The starting design is a nanobody directed at a YezG family immunity protein from Gimesia.

Target sequence: MIEGIEQFYQEVADSIQDAIPEEWVTARMEGVFYRDSILYLGEYTRKADGVARSFTTNEQGRSAFKGIRELFGNAEQSLWGRAIFELNAEGKFDMKLDYDDCDEDGYAIYDEERESKEIEERHRRLTR

Starting nanobody: EVQLVESGGGLVQAGGSLRLSCVASGITIENSEMAWYRQPPGNERDWVATINIRNPVSADSVKGRFTVSRDNAKNTLYLQMNSLEPEDTATYYCWDLFRNIWGQGTLVTVSS

This is the structural model for those sequences.
């Protein structure tokens, strides 16, 4: 257990609940840490019909998500460049870490083919 | 009031070029994920190209021919369409992914 990480997990979860404007079933917040920028993406499934929608991440969630990654670095854990924080409406969460396609310092490496596939998959989900 | 308004569509000969514009009002599109989609006659809406904070990405079917870009000062998204083919005929829509807002669309017709 990394000391202090549960507080950040709770802050991410709270930020997601605050940011979604309607009743929902599942939500996720993805972070991609490039050397010169960070991409944050929010997505939830609407309770009424199960349709996927995006939400705008807020500052609390972004800061807490970044704080989680910093704790991994400080604890000498392997550092990941991408992660997805998943949350359900009952408050149960899981964080999926992705170490693939990262440089020696754990930052995500841009790969046009990977990015295109991820963007295509996302857009297939969100307009259905 | 939030709006996305597309323009620049029209009739063009195969091999020609067009530039589409999507002007946003009521929101700032800087640092948003913005996309172009198209709906060919009688078909479903297909992804064309997306620009996020990091970079523009185009769908395989238009890669090398279509390029998305953004002018933050004008709060405008563009789609540069080159080497147009009849199968590119469609209504083209602008989409703000974060806010789930679509424009009304602009028709592009490519004749042989």
């Amino acid at each position: 257990m990394i000391e202090g990480i549960e507080q950040f997990y709770q802050e991410v979860a709270d930020s997601i609940q605050d940011a979604i404007p309607e009743e929902w079933v599942t939500a996720r917040m993805e972070g991609v840490f490039y050397r010169d920028s960070i991409l944050y993406l929010g997505e939830y499934t609407r309770k009424a019909d199960g349709v996927a929608r995006s939400f705008t991440t807020n500052e609390q969630g972004r800061s807490a998500f970044k704080g989680i990654r910093e704790l991994f670095g400080n604890a000498e854990q392997s550092l990941w460049g991408r992660a997805i924080f998943e949350l359900n409406a009952e408050g149960k969460f899981d964080m999926k870490l992705d170490y693939d396609d990262c440089d020696e310092d754990g930052y995500a490496i841009y790969d046009e083919e990977r990015e295109s596939k991820e963007i295509e998959e996302r857009h297939r989900r969100l307009t259905r | 009031e939030v709006q996305l308004v597309e323009s620049g569509g029209g009739l063009v000969q195969a091999g020609g070029s067009l530039r589409l514009s999507c002007v946003a009002s009521g929101i700032t599109i800087e640092n948003s994920e913005m996309a172009w989609y198209r709906q060919p006659p009688g078909n479903e809406r297909d992804w064309v190209a997306t620009i996020n904070i990091r970079n523009p990405v185009s769908a395989d079917s238009v890669k090398g021919r279509f390029t998305v870009s953004r002018d933050n000062a004008k709060n405008t998204l563009y789609l540069q369409m080159n080497s147009l083919e009849p199968e590119d005929t469609a209504t083209y829509y602008c989409w703000d992914l974060f806010r789930n807002i679509w424009g009304q669309g602009t028709l592009v017709t490519v004749s042989s």

Residues are numbered sequentially along each chain, without an antibody scheme. All structures and binding effects here come from computation, not measurement.

The nanobody lies against a target helix. Its Glu33, Tyr37 and Thr50 hydrogen-bond to the target's His123, which its Trp47 and Trp95 pack against, and Glu33 also forms a salt bridge with the target's Arg122. Its CDR3 loop reaches the target's strands at Leu41 and Ser54. Each design below alters the incumbent, the best nanobody so far, and is compared with it.

Q: Is proline 56 to threonine, with arginine 99 to histidine, an upgrade?

A: Yes, a predicted upgrade, and both carry forward. Position 56 in CDR2 still only grazes the target's Tyr110, while 99 in CDR3 shifts its faint contact from the target's Ser54 to Thr56. The binder's Phe98 gains a backbone hydrogen bond to that threonine, but its Tyr37 loses the target's His123. These mixed changes leave the gain unexplained.

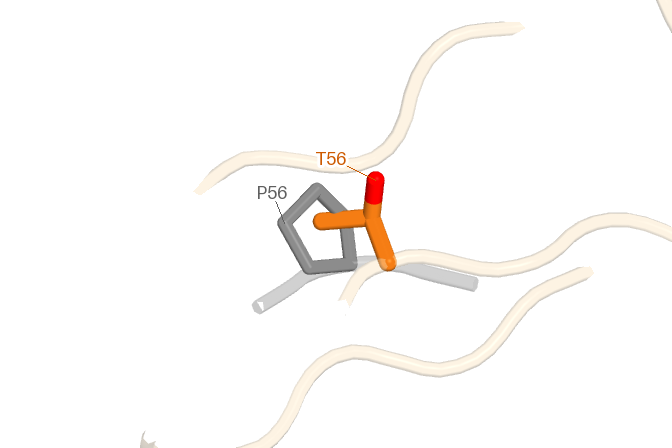
Proline 56 to threonine, old side chain gray and new orange, with no target residue (otherwise blue) near enough to draw. These views use one predicted model apiece and draw its polar contacts as dashes; the text follows the consensus of the predictions, so the two can differ.

Q: Would you expect isoleucine 53 to leucine and tryptophan 95 to leucine to help this binder engage the target?

A: No, predicted engagement seems unaffected, so the incumbent stays. Position 53 gives up packing on the target's Ser37 and Leu39. In CDR3, Trp95 covered the target's His123, Leu126 and Thr127, whereas leucine only brushes His123. The binder's Tyr37 and Trp47 pick up contacts with that histidine, perhaps compensating.

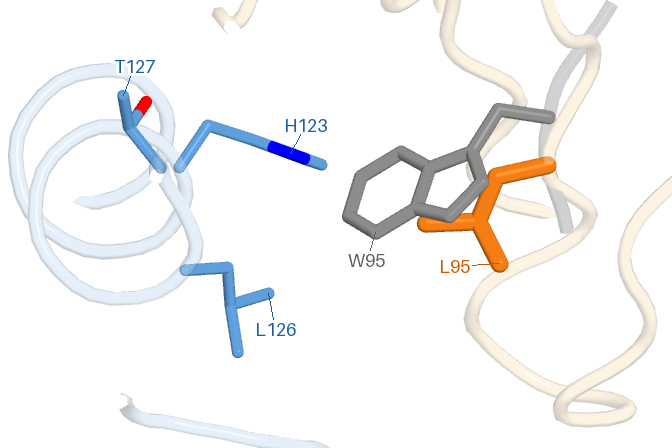
Tryptophan 95 to leucine, beside the target's His123, Leu126 and Thr127.

Q: Is complex formation favoured or disfavoured by glutamate 30 to serine, asparagine 52 to threonine and tryptophan 95 to phenylalanine?

A: Strongly favoured in the prediction, and this becomes the incumbent. Position 30 has no steady contact either way. Thr52 packs on the target's Ile119, which asparagine only skimmed. Phe95 touches the target more lightly than tryptophan did, while the binder's Tyr37 recovers its hydrogen bonds and packing with the target's His123. A smaller ring may leave Tyr37 room, though no substitution can be credited alone.

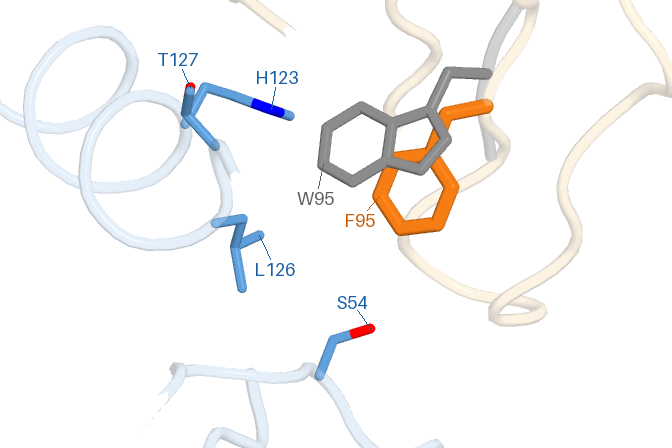
Tryptophan 95 to phenylalanine, with the target's Ser54, His123, Leu126 and Thr127.

Q: Rate leucine 97 to isoleucine with asparagine 100 to histidine: helps, hurts, or neutral?

A: It hurts predicted binding badly. Ile97 packs on the target's His123 and Leu126, which leucine only grazed. Asn100 hydrogen-bonded to both side chain and backbone of the target's Ser54; histidine bonds to the target's Arg53 and Leu126 instead. The pose shifts, and the binder's Tyr37 and Trp47 lose packing on the target's His123. The new contacts apparently cannot replace the old.

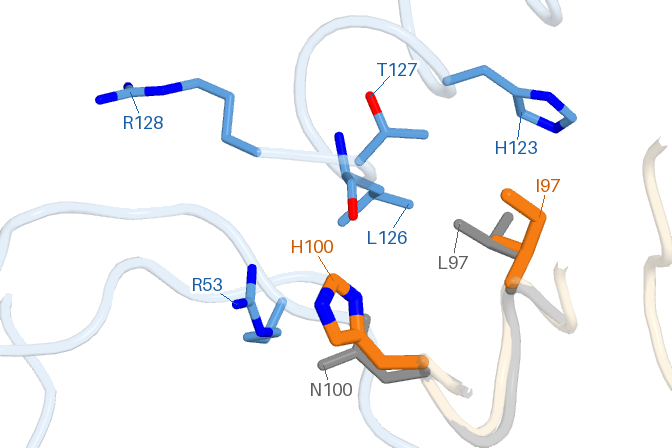
Asparagine 100 to histidine and leucine 97 to isoleucine, the old binder laid onto the new pose, near the target's Arg53, His123 and Leu126.

Q: Is the combination of alanine 35 to valine, threonine 50 to alanine and phenylalanine 98 to methionine an upgrade?

A: No, a predicted downgrade. Met98 preserves phenylalanine's packing on the target's Leu39 and Leu41, and Val35 presses closer to the target's His123. But Ala50 has no hydroxyl to hydrogen-bond to that histidine, and the binder's Tyr37 also loosens its hold there, which may explain the decline.

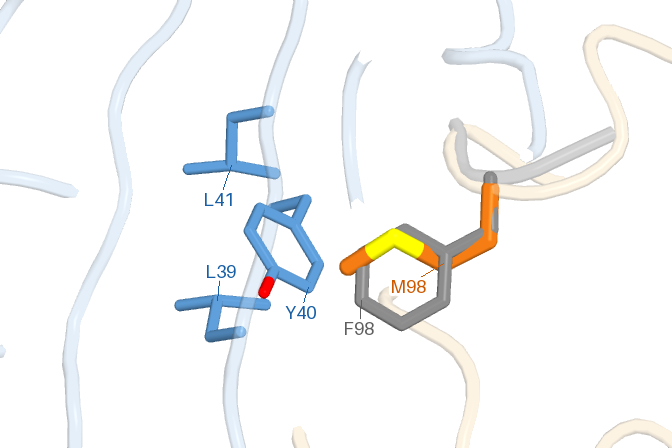
Phenylalanine 98 to methionine, by the target's Leu39, Tyr40 and Leu41.

Q: Would you expect asparagine 55 to valine, phenylalanine 95 to tryptophan and asparagine 100 to aspartate to help engagement?

A: No, they should hinder it greatly. Position 55 trades a hydrogen bond with the target's Ser116 for packing on Glu112 and Glu115. Asp100 exchanges the bonds to the target's Ser54 for a salt bridge with Arg53. Trp95 packs on the target's His123 and Leu126, while the binder's Tyr37 loses its bond to that histidine's backbone.

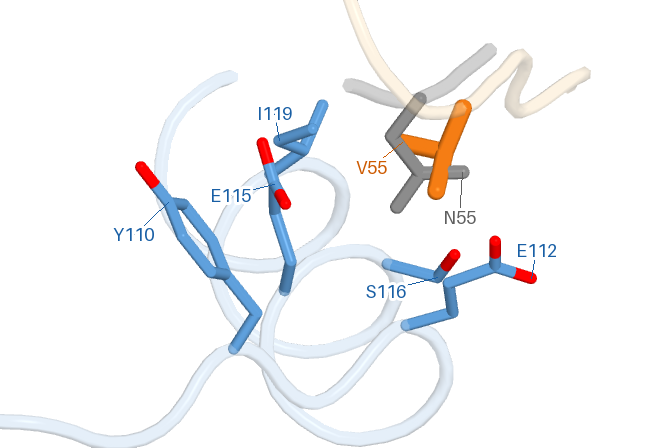
Asparagine 55 to valine, near the target's Glu112, Glu115 and Ser116.

Q: Is complex formation favoured or disfavoured by just phenylalanine 95 to tryptophan and asparagine 100 to aspartate?

A: Heavily disfavoured in the model, so this pair does damage without Val55. Trp95 again adds packing while the binder's Tyr37 loses its bond to the backbone of the target's His123. Asp100 hardly reaches the target's Ser54, perhaps because aspartate lacks asparagine's hydrogen-bond donor. Either substitution, or both, could be responsible.

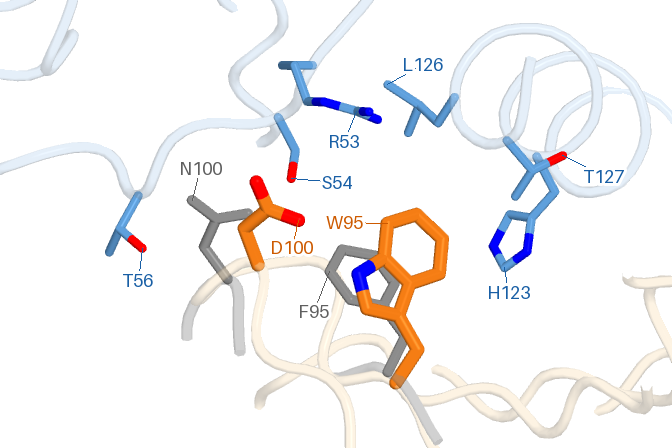
Phenylalanine 95 to tryptophan and asparagine 100 to aspartate, with the target's Arg53, Ser54, His123 and Leu126.

Q: Rate alanine 35 to phenylalanine with arginine 54 to tyrosine: helps, hurts, or neutral?

A: It hurts severely in the prediction, which finds no reliable pose. The binder's Arg54 had a salt bridge to the target's Asp36, a hydrogen bond to Ser37 and packing on Tyr34 and Tyr110. Tyrosine cannot supply that charge, and a ring at 35 may crowd the target's His123.

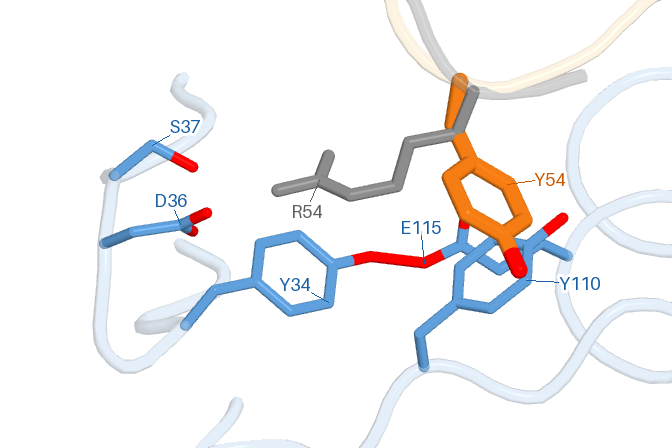
Arginine 54 to tyrosine, laid onto the earlier pose, near the target's Tyr34, Asp36, Ser37 and Tyr110.

Q: Is it an upgrade to change glutamate 33 to leucine, threonine 50 to glycine, phenylalanine 95 to tyrosine and asparagine 100 to aspartate?

A: No, a steep predicted downgrade, with no trustworthy placement. Leu33 and Gly50 lack the groups that bonded to the target's Arg122 and His123, which plausibly matters. Position 95 also gains a hydroxyl and 100 loses its amide, so the cause cannot be isolated.

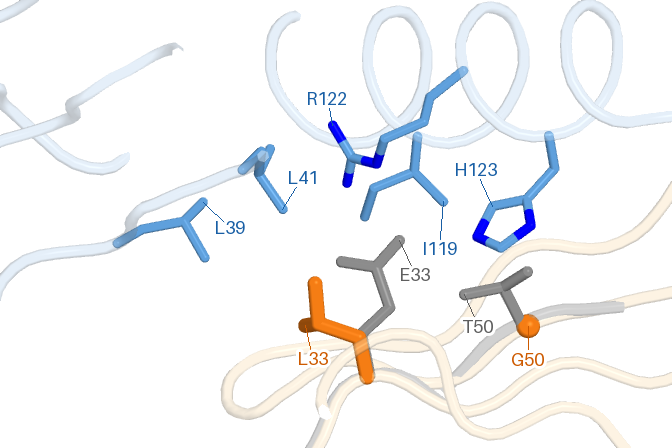
Glutamate 33 to leucine and threonine 50 to glycine, laid onto the earlier pose, by the target's Ile119, Arg122 and His123.

Q: Would you expect alanine 59 to glutamate and phenylalanine 98 to tyrosine to help engagement?

A: No, computed engagement is about the same, and the incumbent stands. Position 59 only brushes the target's Arg124, before and after. Tyr98 keeps the backbone bond to the target's Thr56 but loses packing on Leu39 and Leu41. A new backbone bond from the binder's Trp47 to the target's Thr127 may offset that.

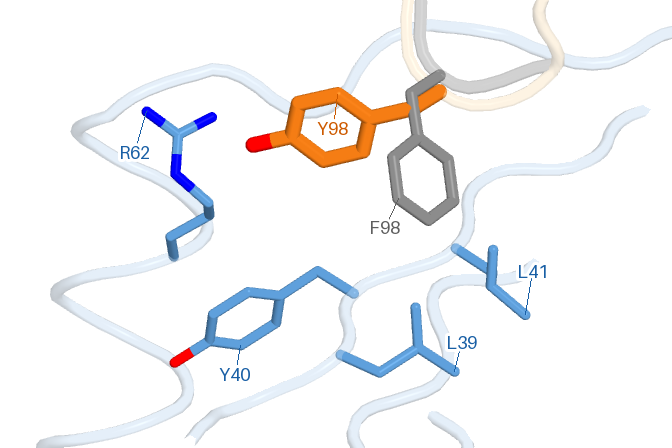
Phenylalanine 98 to tyrosine, among the target's Leu39, Tyr40, Leu41 and Arg62.

Q: Is complex formation favoured or disfavoured by isoleucine 53 to glutamate, asparagine 55 to valine, threonine 56 to lysine and serine 58 to tyrosine?

A: Favoured, by prediction, and all four enter the incumbent. Of these CDR2 positions, only 55 steadily touches the target. It gives up the hydrogen bond to the target's Ser116 and packs on Glu112 and Glu115, whose carbon stems can accommodate a small nonpolar group. The binder's Arg45 gains a backbone bond to the target's Arg128, and its Leu97 packs on the target's Arg122. The credit belongs to the set.

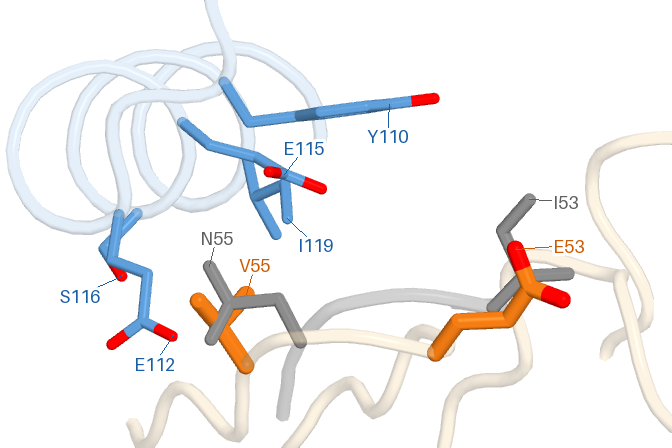
Asparagine 55 to valine and isoleucine 53 to glutamate, with the target's Glu112, Glu115 and Ser116.

Q: Rate valine 55 to leucine with valine 57 to glutamate: helps, hurts, or neutral?

A: It hurts modelled binding. Leu55 extends its packing to the target's Ser116 and Ile119. Glu57 keeps valine's packing on those same residues and adds a hydrogen bond to the serine, but brings negative charge near the target's Glu120. Repulsion may outweigh the extra contact.

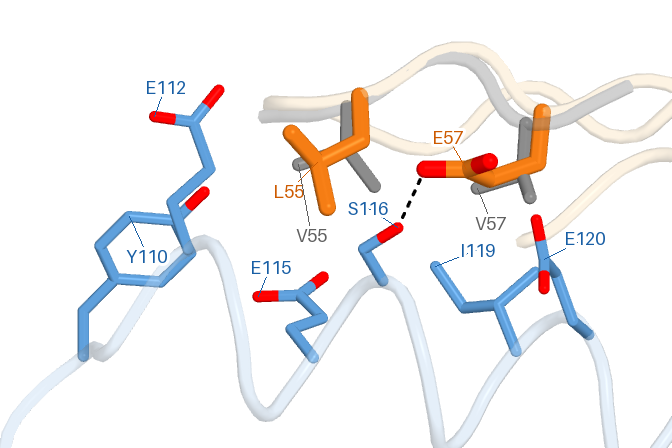
Valine 55 to leucine and valine 57 to glutamate, facing the target's Ser116, Ile119 and Glu120.

Q: Is valine 55 to lysine, with phenylalanine 95 to tryptophan, an upgrade?

A: No, a large predicted downgrade, and the pose becomes uncertain. Lysine might seem suited to the target's Glu112 and Glu115, where valine packed, but no such pairing can be established. Tryptophan has now accompanied each attempt to restore it with a sharp decline, suggesting excess bulk near the target's His123.

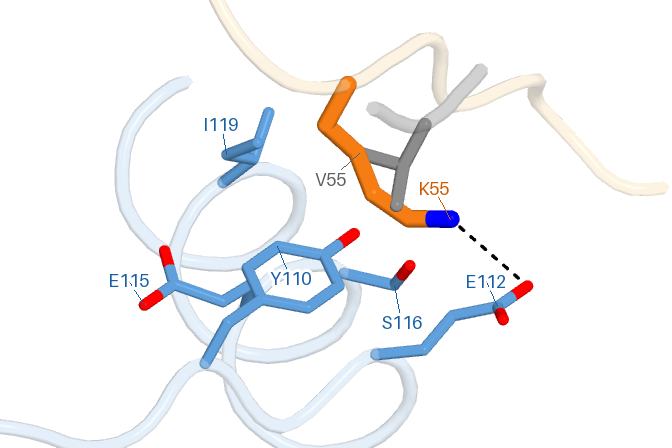
Valine 55 to lysine, near the target's Tyr110, Glu112 and Glu115.

Q: Would you expect arginine 54 to tyrosine, valine 57 to tyrosine, phenylalanine 95 to leucine and histidine 99 to tyrosine to help engagement?

A: No, they should hinder it severely; no dependable pose emerges. Tyr54 cannot make the salt bridge that arginine now forms with the target's Glu115, and Tyr57 may be too large against the target's Ser116 and Ile119. Positions 95 and 99 had only glancing contacts, so their part is unclear.

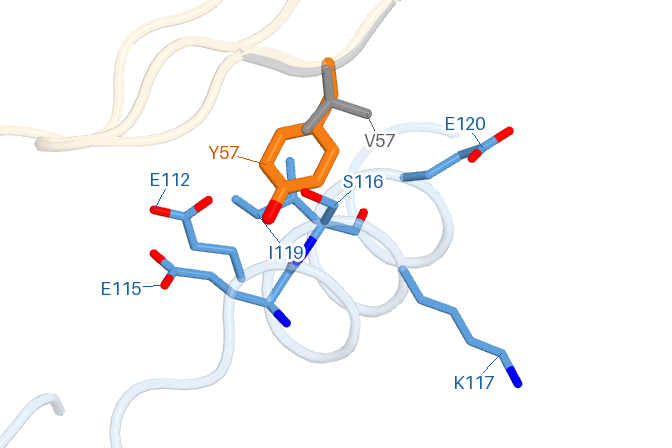
Valine 57 to tyrosine, laid onto the earlier pose, by the target's Ser116, Ile119 and Glu120.

Q: Is complex formation favoured or disfavoured by alanine 35 to serine and leucine 97 to isoleucine?

A: Neither; predicted formation is essentially unaffected, and the incumbent remains. Ser35 gains a hydrogen bond to the target's His123 as the binder's Thr50 loses its own, seemingly an even trade. Ile97 keeps the packing on the target's Arg122 and adds Leu41. Its tolerance here casts suspicion on His100, its partner in the earlier design.

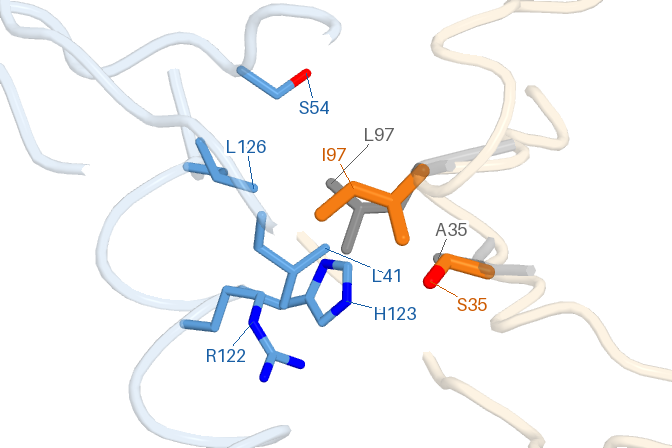
Leucine 97 to isoleucine and alanine 35 to serine, with the target's Leu41, Arg122 and His123.

Q: Rate alanine 35 to methionine, valine 55 to isoleucine and phenylalanine 98 to tyrosine: helps, hurts, or neutral?

A: The set hurts predicted binding greatly. Met35 packs on the target's His123, Ile55 extends to the target's Ser116 and Ile119, and Tyr98 keeps the target's Leu39 but loses Leu41. The binder's Arg45 also loses its backbone bond to the target's Arg128. Added bulk may disturb the fit, though the contacts do not explain so large a drop.

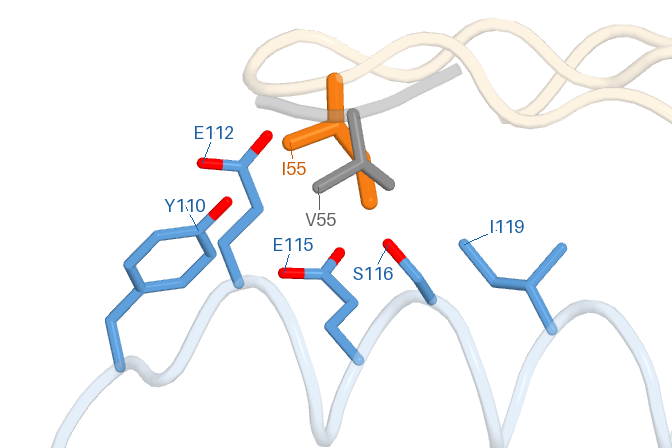
Valine 55 to isoleucine, beside the target's Glu112, Glu115, Ser116 and Ile119.

Q: Is it an upgrade to change glutamate 33 to tyrosine, arginine 54 to histidine, phenylalanine 98 to tryptophan and asparagine 100 to glutamate?

A: No, a major predicted downgrade, without a credible pose. The original side chains formed salt bridges with the target's Arg122 and Glu115, packed on its Leu39 and Leu41, and hydrogen-bonded to its Ser54. Disturbing all these together probably leaves too little to orient the nanobody.

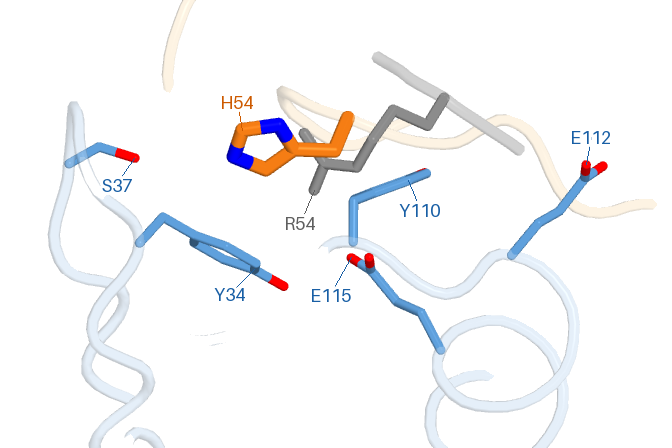
Arginine 54 to histidine, near the target's Tyr110, Glu112 and Glu115.

The best design overall has a confidently modelled interface and is predicted to bind far better than the start. It carries Ser30, Thr52, Glu53, Val55, Lys56, Tyr58, Phe95 and His99.

Final nanobody: EVQLVESGGGLVQAGGSLRLSCVASGITISNSEMAWYRQPPGNERDWVATITERVKVYADSVKGRFTVSRDNAKNTLYLQMNSLEPEDTATYYCFDLFHNIWGQGTLVTVSS

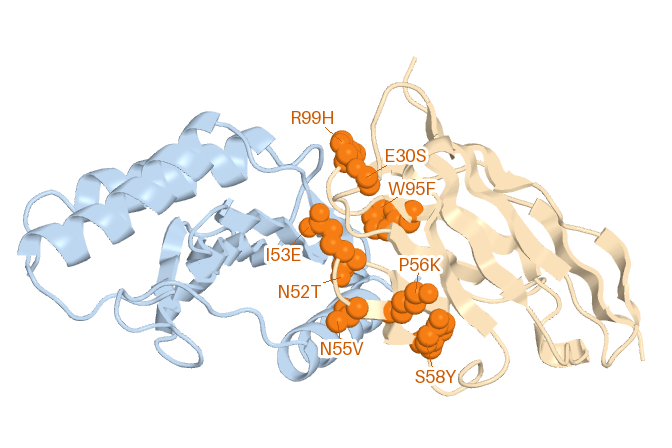
The final complex, target pale blue and binder pale orange, with side chains that differ from the start as orange spheres.

The predictions favour polar partners around the target's His123: the binder's Tyr37, a hydroxyl at 50, and Glu33, which also pairs with the target's Arg122. Nearby they prefer small alanine or serine at 35 and phenylalanine at 95. Along the helix's acidic stretch, they favour the binder's Arg54 and Thr52 facing the target's Glu115, with compact valines at 55 and 57. On the strands, they favour an amide at 100 for the target's Ser54, an aliphatic side chain at 97, and phenylalanine at 98 against the target's Leu39 and Leu41. The framework contributes too, with Trp47 on the helix and Glu44 and Arg45 holding the target's Arg128.

Because substitutions came in groups, the warnings are inferences. The predictions discourage bulk at 35, a return to tryptophan at 95, an acid at 57, and replacing Glu33, Arg54 or Asn100. Extra packing alone does not reliably improve predicted binding, especially when the bonds to the target's His123 and Ser54 are disturbed.